Editing a minibinder against Aliidongia phosphoglycerate mutase

The starting design is a helical minibinder of 89 residues, set against phosphoglycerate mutase from Aliidongia. Every structure and binding outcome described here comes from computation, and nothing has been measured.

Target sequence: MLRHAKAVPALPGVDDHSRPLNGRGRSAARQVGVETAGARPDLVLCSTSTRTRETWALLSQAWETTPPVLVEDALYMADVEALLARLRRIPGEISHAWLIGHNPGLHDLANLLAEGIGQVAHFPTAARARLEFVADDWDELGRLPLRRLDVFTPARD

Starting binder: MSPAEAEAEEARLDRLQEELIARLRELLARHPQRPVERIADAMDDGQVLRAVEAGEEFVRRQGPSPRERRGLQEILDEFERVMYRLAAL

Modelled complex:
């Protein structure tokens, strides 16, 4: 899972869905692409918001090839139950998928899935979590313990 | 203001935003993590209205002490000022 990179402020009256990344957010998104070029997914699920789509567009510039990307409005500010239900519908032939979305849903999902093996204390913008589980089908997600949890946060400097 | 000065000011305000989130967590450290993180997540995403709403919900559900309520209000007020300054760059 990947939380979108840093966006411009959402002042009262600003349309949240259309907020673009700021300069620091664009740099962080490119860095995610560089760090992940050796471990590309087979499928990307991305929220429809400008900040999630820009995060994807910038990170994928570092990749020689890109997987199929599904941009879905149901992922925009989705809660943990909606996210889990969507992930459980991933086809069984997909072994590595990315979810690009928002907090609190992503942070809640990471802690739900990590129960019993770890805890995700913070999940800032541009943070990613690698969650591994062993199952025959994605519908087992959240019903079996994770095999591995790794959390990567952006560099501050 | 020059482009270099605006970039430096943005970086300073971004660090101040991060410091406010750290102060929030320290202030409310005695409370459950999830309600505190609701506020912190909204602040980290620069969501002024959602941060204020999450703070009000926290006061209703967690019943912080008068000192904690005052500190929370001070943090959210400064956060809002930082967001307006960032938007003006």
């Amino acid at each position: 899972m990947l939380r979108h990179a840093k966006a411009v402020p959402a002042l009262p009256g600003v349309d949240d869905h259309s907020r673009p990344l700021n300069g620091r957010g664009r740099s962080a998104a490119r860095q995610v692409g560089v760090e992940t070029a050796g471990a590309r997914p087979d499928l990307v699920l991305c929220s429809t918001s400008t900040r999630t789509r820009e995060t994807w567009a910038l990170l994928s510039q570092a990749w020689e090839t890109t997987p199929p990307v599904l941009v879905e409005d149901a992922l925009y500010m989705a809660d943990v139950e909606a996210l889990l239900a969507r992930l459980r519908r991933i086809p069984g032939e997909i072994s590595h998928a990315w979810l690009i979305g928002h907090n609190p849903g992503l942070h809640d999902l990471a802690n739900l899935l990590a129960e019993g093996i770890g805890q995700v204390a913070h999940f800032p913008t541009a943070a990613r979590a690698r969650l591994e589980f062993v199952a025959d089908d994605w519908d087992e997600l959240g019903r079996l313990p994770l095999r591995r949890l790794d959390v990567f946060t952006p560099a501050r400097d | 203001m020059s482009p270099a000065e605006a970039e430096a000011e943005e970086a300073r305000l971004d660090r101040l935003q991060e410091e406010l989130i750290a102060r929030l967590r320290e202030l409310l450290a005695r409370h459950p993590q999830r309600p505190v993180e609701r506020i912190a997540d909204a602040m980290d995403d620069g969501q002024v209205l959602r941060a204020v709403e999450a703070g009000e919900e926290f006061v209703r559900r967690q019943g912080p002490s008068p000192r904690e309520r005052r500190g929370l209000q001070e943090i959210l007020d400064e956060f809002e000022r930082v967001m307006y300054r960032l938007a003006a760059l």

The binder's first helix lies by the target's Lys6, Arg24 and His122. Its second helix offers arginines to target Asp108 and ends in aspartates that meet target Arg3, Arg19 and Arg51. The following loop and the start of the third helix form backbone hydrogen bonds with target Ala10, while the fourth helix rests against target Pro9 and Leu11. Each variant is made from the working design, the best so far, and compared with it.

The first variant, D44M with M83I, is predicted to impair binding severely. In the starting binder, Asp44 forms a salt bridge with target Arg3, touches Pro124 and hydrogen-bonds to the Thr125 backbone, while binder Met83 lies against target Pro9. Methionine cannot supply aspartate's charge, a plausible cost, but the variant has no reliable placement and either edit could be responsible.

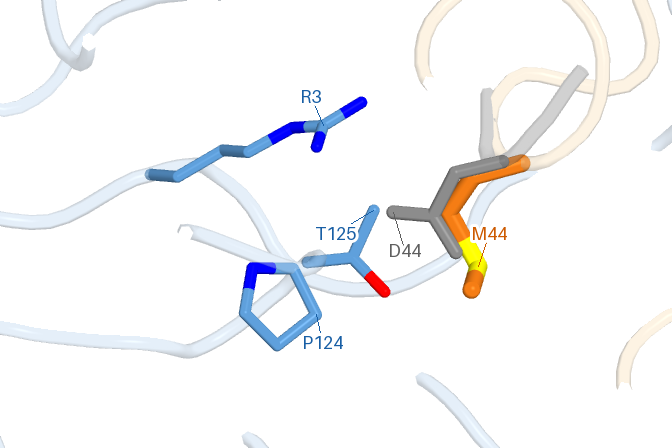
D44M beside target Arg3, Pro124 and Thr125, with the old side chain gray, the new one orange and target residues blue, as in all close-ups. Dashes in these pictures mark polar contacts in a single prediction; the text counts only contacts that most of the models share.

E37T with G46D scores far below the working design. Binder Glu37 normally leans on target His107, and binder Gly46 makes a backbone hydrogen bond with target Ala10. Threonine has less reach than glutamate, and aspartate adds bulk and charge to a loop, but the complex is too uncertain to confirm either explanation.

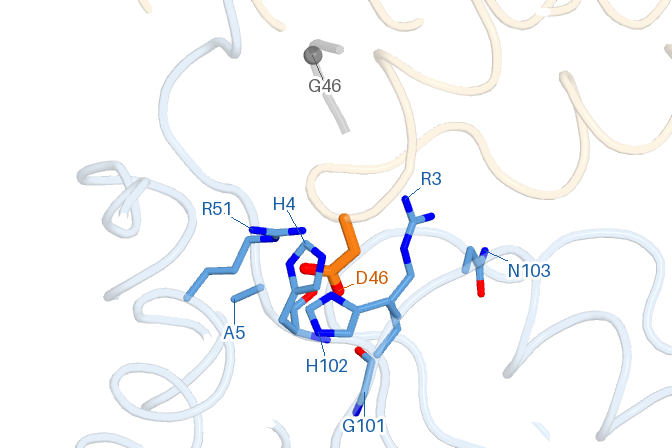
G46D overlaid on the earlier design's pose, near target Arg3, His4, Arg51 and Asn103.

Combining E10M and D45T is expected to give a much weaker binder, with no dependable pose. Binder Glu10 only grazes target Asn22. Binder Asp45, although close to the like-charged target Asp16, pairs with target Arg19 and Arg51. Neutral threonine cannot keep those salt bridges, which may explain part of the loss.

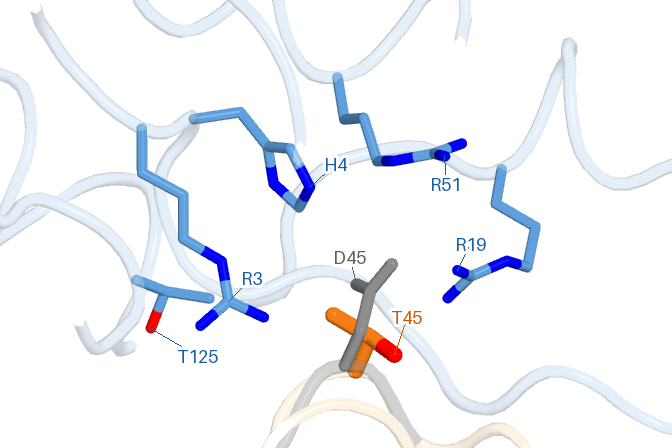
D45T among target Arg3, His4, Arg19, Arg51 and Thr125.

E18W with D44Y is predicted to diminish binding sharply. The binder's Glu18 and Asp44 pair with target Arg24 and Arg3 respectively, and both acids become large, uncharged aromatics. That seems a poor trade on a positive surface, though the model cannot settle where this variant sits.

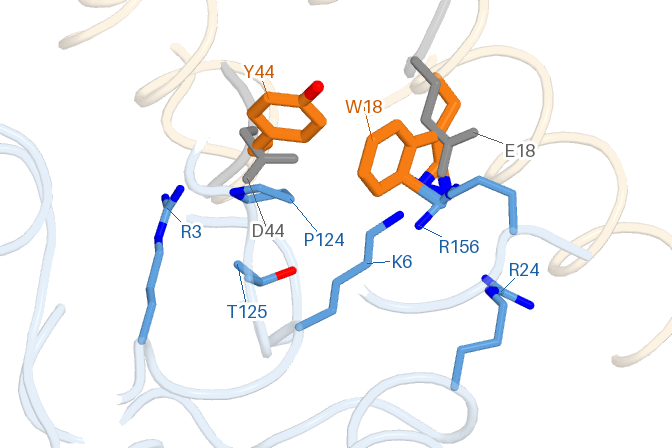
D44Y and E18W with target Arg3, Lys6, Arg24, Pro124, Thr125 and Arg156.

The variant carrying E37M and Y84L scores far below the working design. Binder Met37 still touches target His107, and binder Leu84 still touches target Leu11. Elsewhere, binder Gln33 loses its hydrogen bond to the target's Ala121 backbone and binder Val48 leaves target Pro12. These shifts do not clearly account for so large a drop.

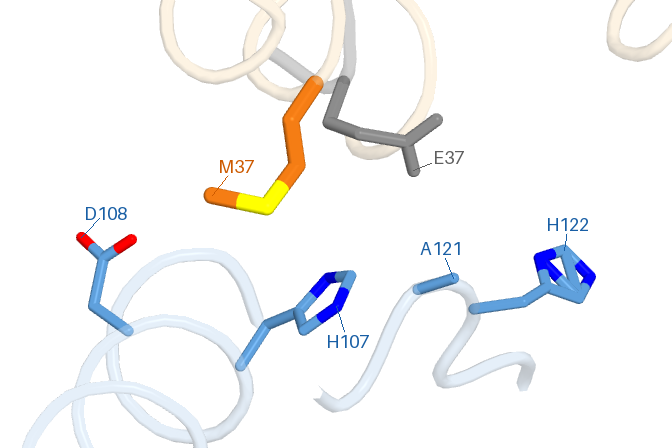
E37M near target His107, Asp108, Ala121 and His122.

R34Q with D44Y is expected to be a far weaker binder. Binder Gln34 finds no steady partner where arginine paired with target Asp108. Binder Tyr44 keeps contact with target Pro124 and hydrogen-bonds to Arg156, but gives up the links to Arg3 and Thr125. The new hydrogen bond probably cannot make up for the missing charge pairs.

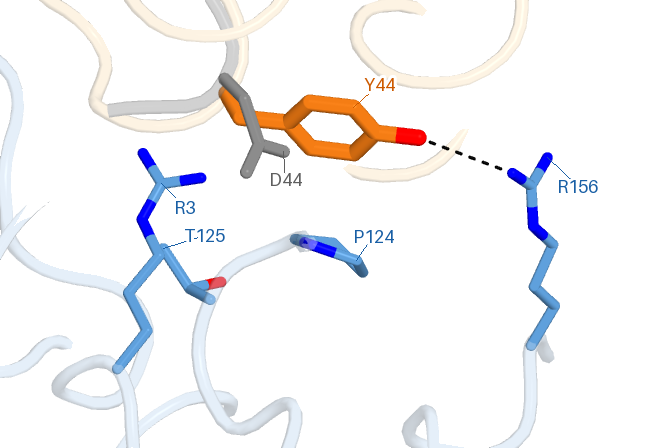
D44Y with target Arg3, Pro124, Thr125 and Arg156.

D44W with A87Y is predicted to impair binding. Binder Trp44 spreads over target Arg24, Pro124 and Thr125, hydrogen-bonding to the threonine, and binder Tyr87 reaches target Val14 as well as Leu11. Yet the Arg3 salt bridge is gone, and the binder's second helix loses packing against target Pro104 and His107. Larger side chains can gain contacts locally while, it seems, unsettling the fit nearby.

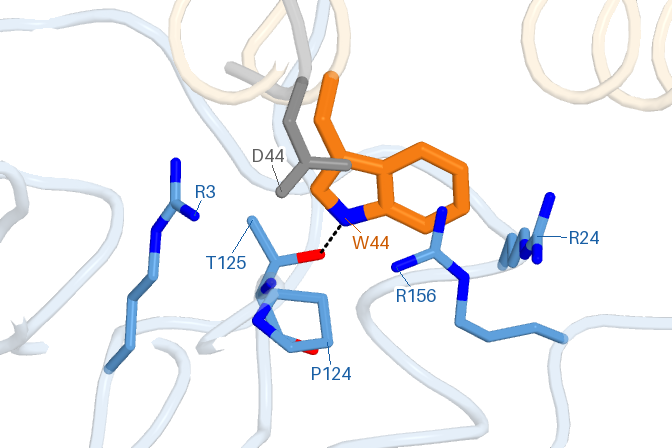
D44W with target Arg3, Arg24, Pro124, Thr125 and Arg156.

D14S with L86E is predicted to improve binding. Binder Ser14 surrenders aspartate's salt bridges to target Lys6 and Arg24 but stays against Arg24. Binder Glu86 keeps leucine's contact with target Pro9 and adds a hydrogen bond to Asn22. The binder's unedited Glu10 now settles against target Asn22 and hydrogen-bonds to the backbone of Gly23 and Arg24. A smaller residue at 14 may let the helix seat better, though the edits cannot be credited separately. Both enter the working design.

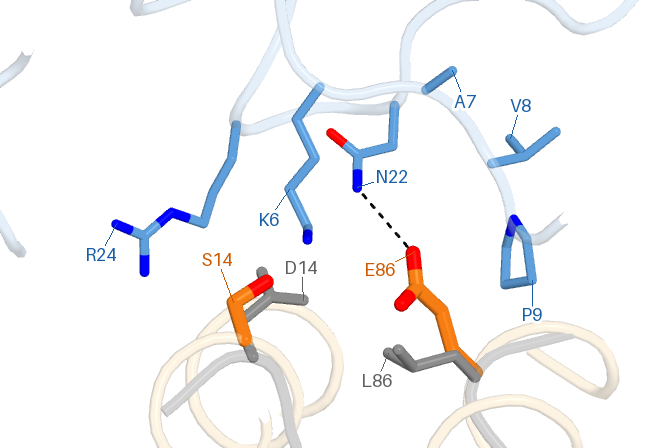
D14S and L86E with target Lys6, Ala7, Val8, Pro9, Asn22 and Arg24.

R15E, R25I and G46Y together score below the new working design. Binder position 15 remains marginal, while binder Ile25 loses arginine's hydrogen bond to target His122 and scarcely reaches that ring. Binder Tyr46 preserves the backbone bond to target Ala10 and adds packing against Lys6 and Pro9, so the site can hold a side chain. The weakened His122 contact is one possible cause of the decline.

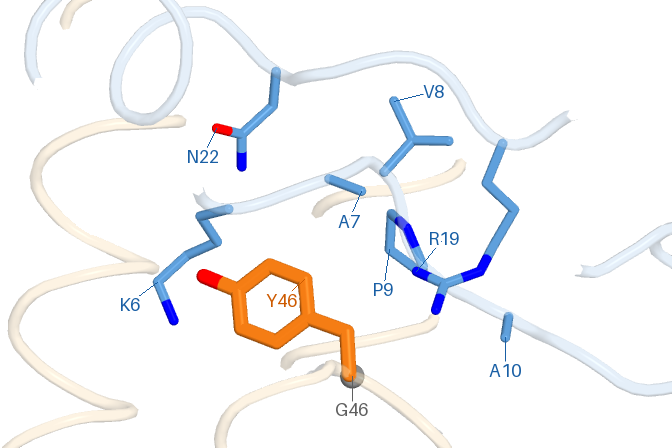
G46Y with target residues Lys6 through Ala10, Arg19 and Asn22.

Q47R with V52R is expected to make a stronger binder. Like the glutamine before it, binder Arg47 lies against target Ala10, but it adds a salt bridge to Asp16, despite the nearby positive Arg19. Binder position 52 has no lasting target contact before or after, making the new charge pair the likelier explanation. Both edits are carried forward.

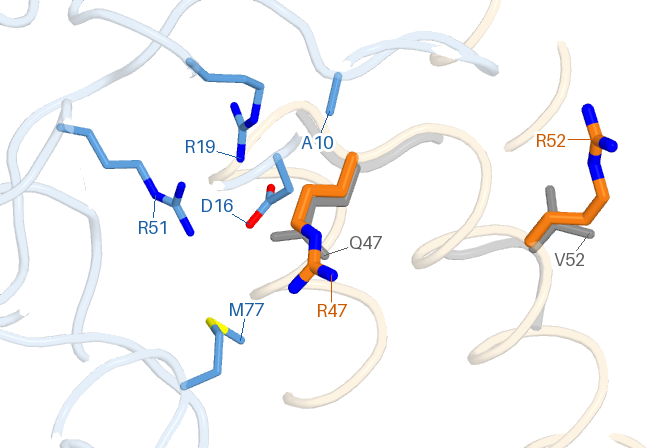
Q47R and V52R with target Ala10, Asp16, Arg19, Arg51 and Met77.

A11Q with Q62H leaves predicted binding about the same. Binder Gln11 hydrogen-bonds to target Arg24, which alanine only brushed, and binder position 62 has no steady partner in either form. An added hydrogen bond does not guarantee a gain, and neither edit is kept from this variant.

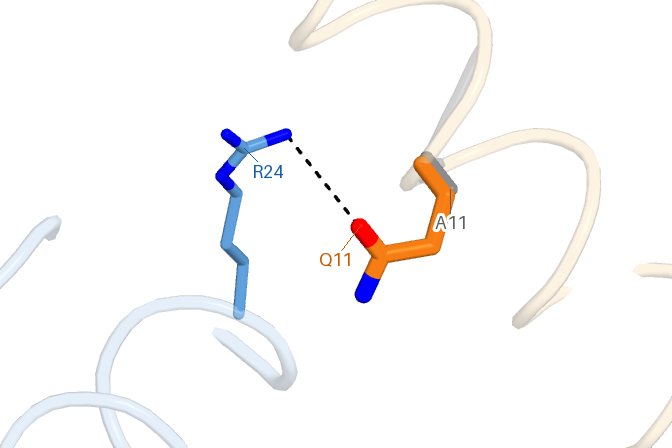
A11Q beside target Arg24.

A11Q, R25Q and D41S together are predicted to boost binding. Binder Gln11 now both hydrogen-bonds to and rests against target Arg24, and binder Gln25 preserves arginine's bond and packing with target His122. Binder Ser41 keeps the hydrogen bonds to target Arg3 and Asn103, while dropping a salt bridge that Asp41 has by now formed with Arg3. Elsewhere, binder Glu18 gains a salt bridge to target Lys6 and loses one to Arg156. Since A11Q brought no gain with its earlier partner, the other edits or the combination probably matter. All three join the working design.

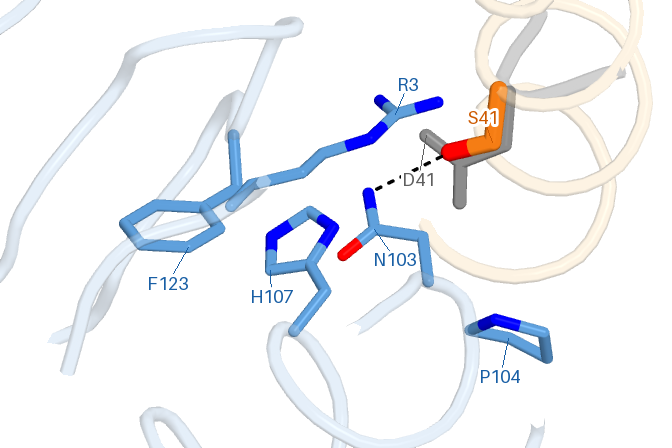
D41S with target Arg3, Asn103, Pro104, His107 and Phe123.

S14E with A87V scores far below that design. Binder Glu14 retains serine's contacts and adds a salt bridge to target Arg24, but binder Gln11 loses its hydrogen bond to that arginine. Binder Val87 no longer holds alanine's contact with target Leu11. Crowding around Arg24 and a poorer fit at Leu11 are both plausible causes.

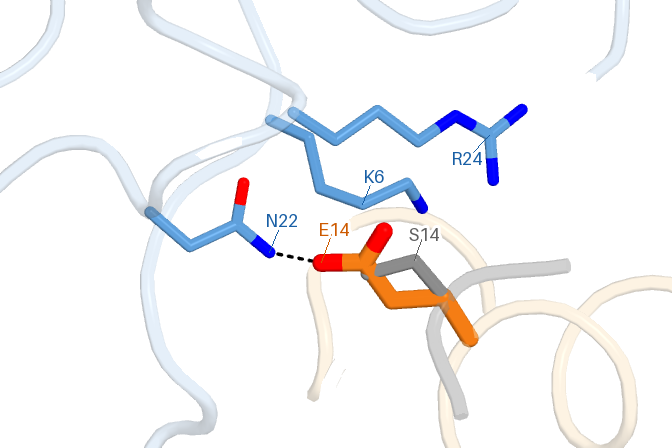
S14E with target Lys6, Asn22 and Arg24.

E10Q, A22F and S41P are predicted to diminish binding greatly. In the working design, binder Glu10 meets target Asn22 and the Gly23 backbone, binder Ala22 hardly reaches target Arg156, and binder Ser41 bonds to target Arg3 and Asn103. Proline lacks serine's hydroxyl and may distort the helix, but without a trustworthy pose the cause stays open.

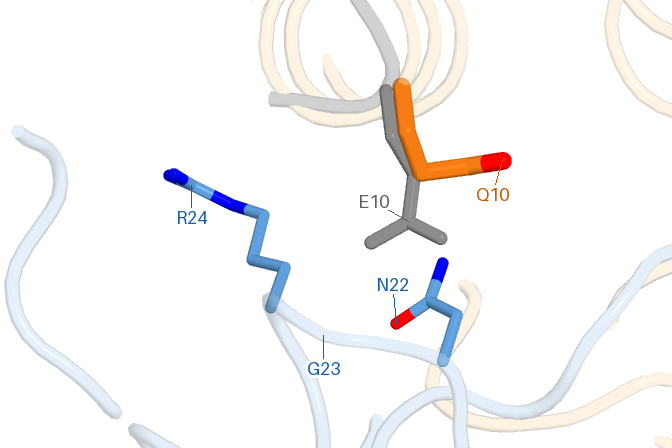
E10Q superimposed on the earlier design's pose, with target Asn22, Gly23 and Arg24.

With E10D, R15Q and E37I, the binder is expected to be much weaker, and its placement is unresolved. Binder Asp10 may be too short to reach the target's Gly23 backbone. Binder Gln15 cannot keep arginine's salt bridge to target Asp157, nor can binder Ile37 reproduce the hydrogen bond that Glu37 now makes to target His122. Any of these could contribute.

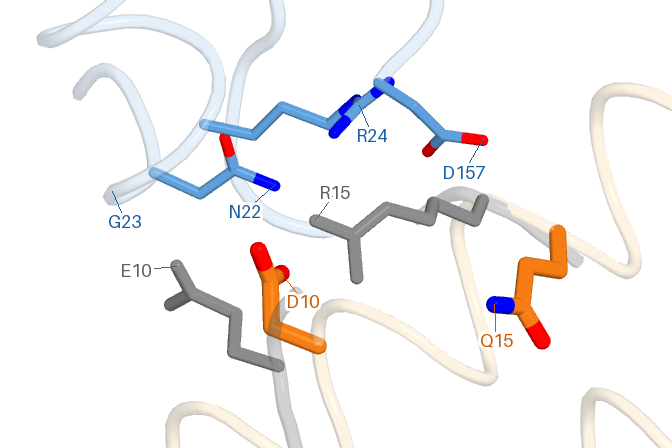
E10D and R15Q laid onto the earlier design's pose, with target Asn22, Gly23, Arg24 and Asp157.

The best design overall carries A11Q, D14S, R25Q, D41S, Q47R, V52R and L86E. It is predicted to bind far better than the starting design, with a confidently modelled interface.

Final binder: MSPAEAEAEEQRLSRLQEELIARLQELLARHPQRPVERIASAMDDGRVLRAREAGEEFVRRQGPSPRERRGLQEILDEFERVMYREAAL

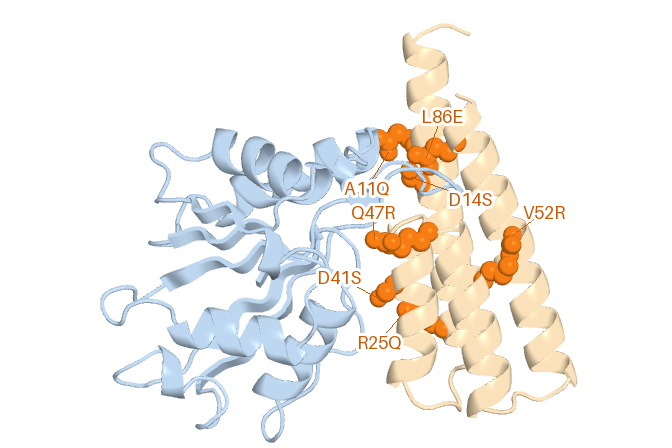
The whole final complex, with the target pale blue, the binder pale orange and side chains that differ from the start shown as orange spheres.

For this target, the predictions favor well-placed charges and modest polar side chains, though every edit was tested alongside others. The binder's Asp44 and Asp45 face the target's Arg3, Lys6, Arg19 and Arg51, and binder Glu18 pairs with target Lys6 and Arg24. Arginines at binder positions 34 and 38 answer target Asp108, and another at 47 answers Asp16.

Around the target's Asn22 to Arg24, the favored binder has glutamate at 10 and 86, glutamine at 11 and a small serine at 14. Binder Gln25 and Glu37 hydrogen-bond to target His122, and binder Ser41 to target Asn103. The backbone of binder Gly46 and Val48 holds target Ala10, while binder Met83, Tyr84 and Ala87 cover target Pro9 and Leu11.

The predictions argue against hydrophobic or aromatic replacements for binder Asp44, and every variant that replaces binder Glu10, Glu37, Gly46 or Ala87 also scores below its working design. They give no reason to add bulk or a salt bridge for its own sake, especially where it disturbs neighboring contacts.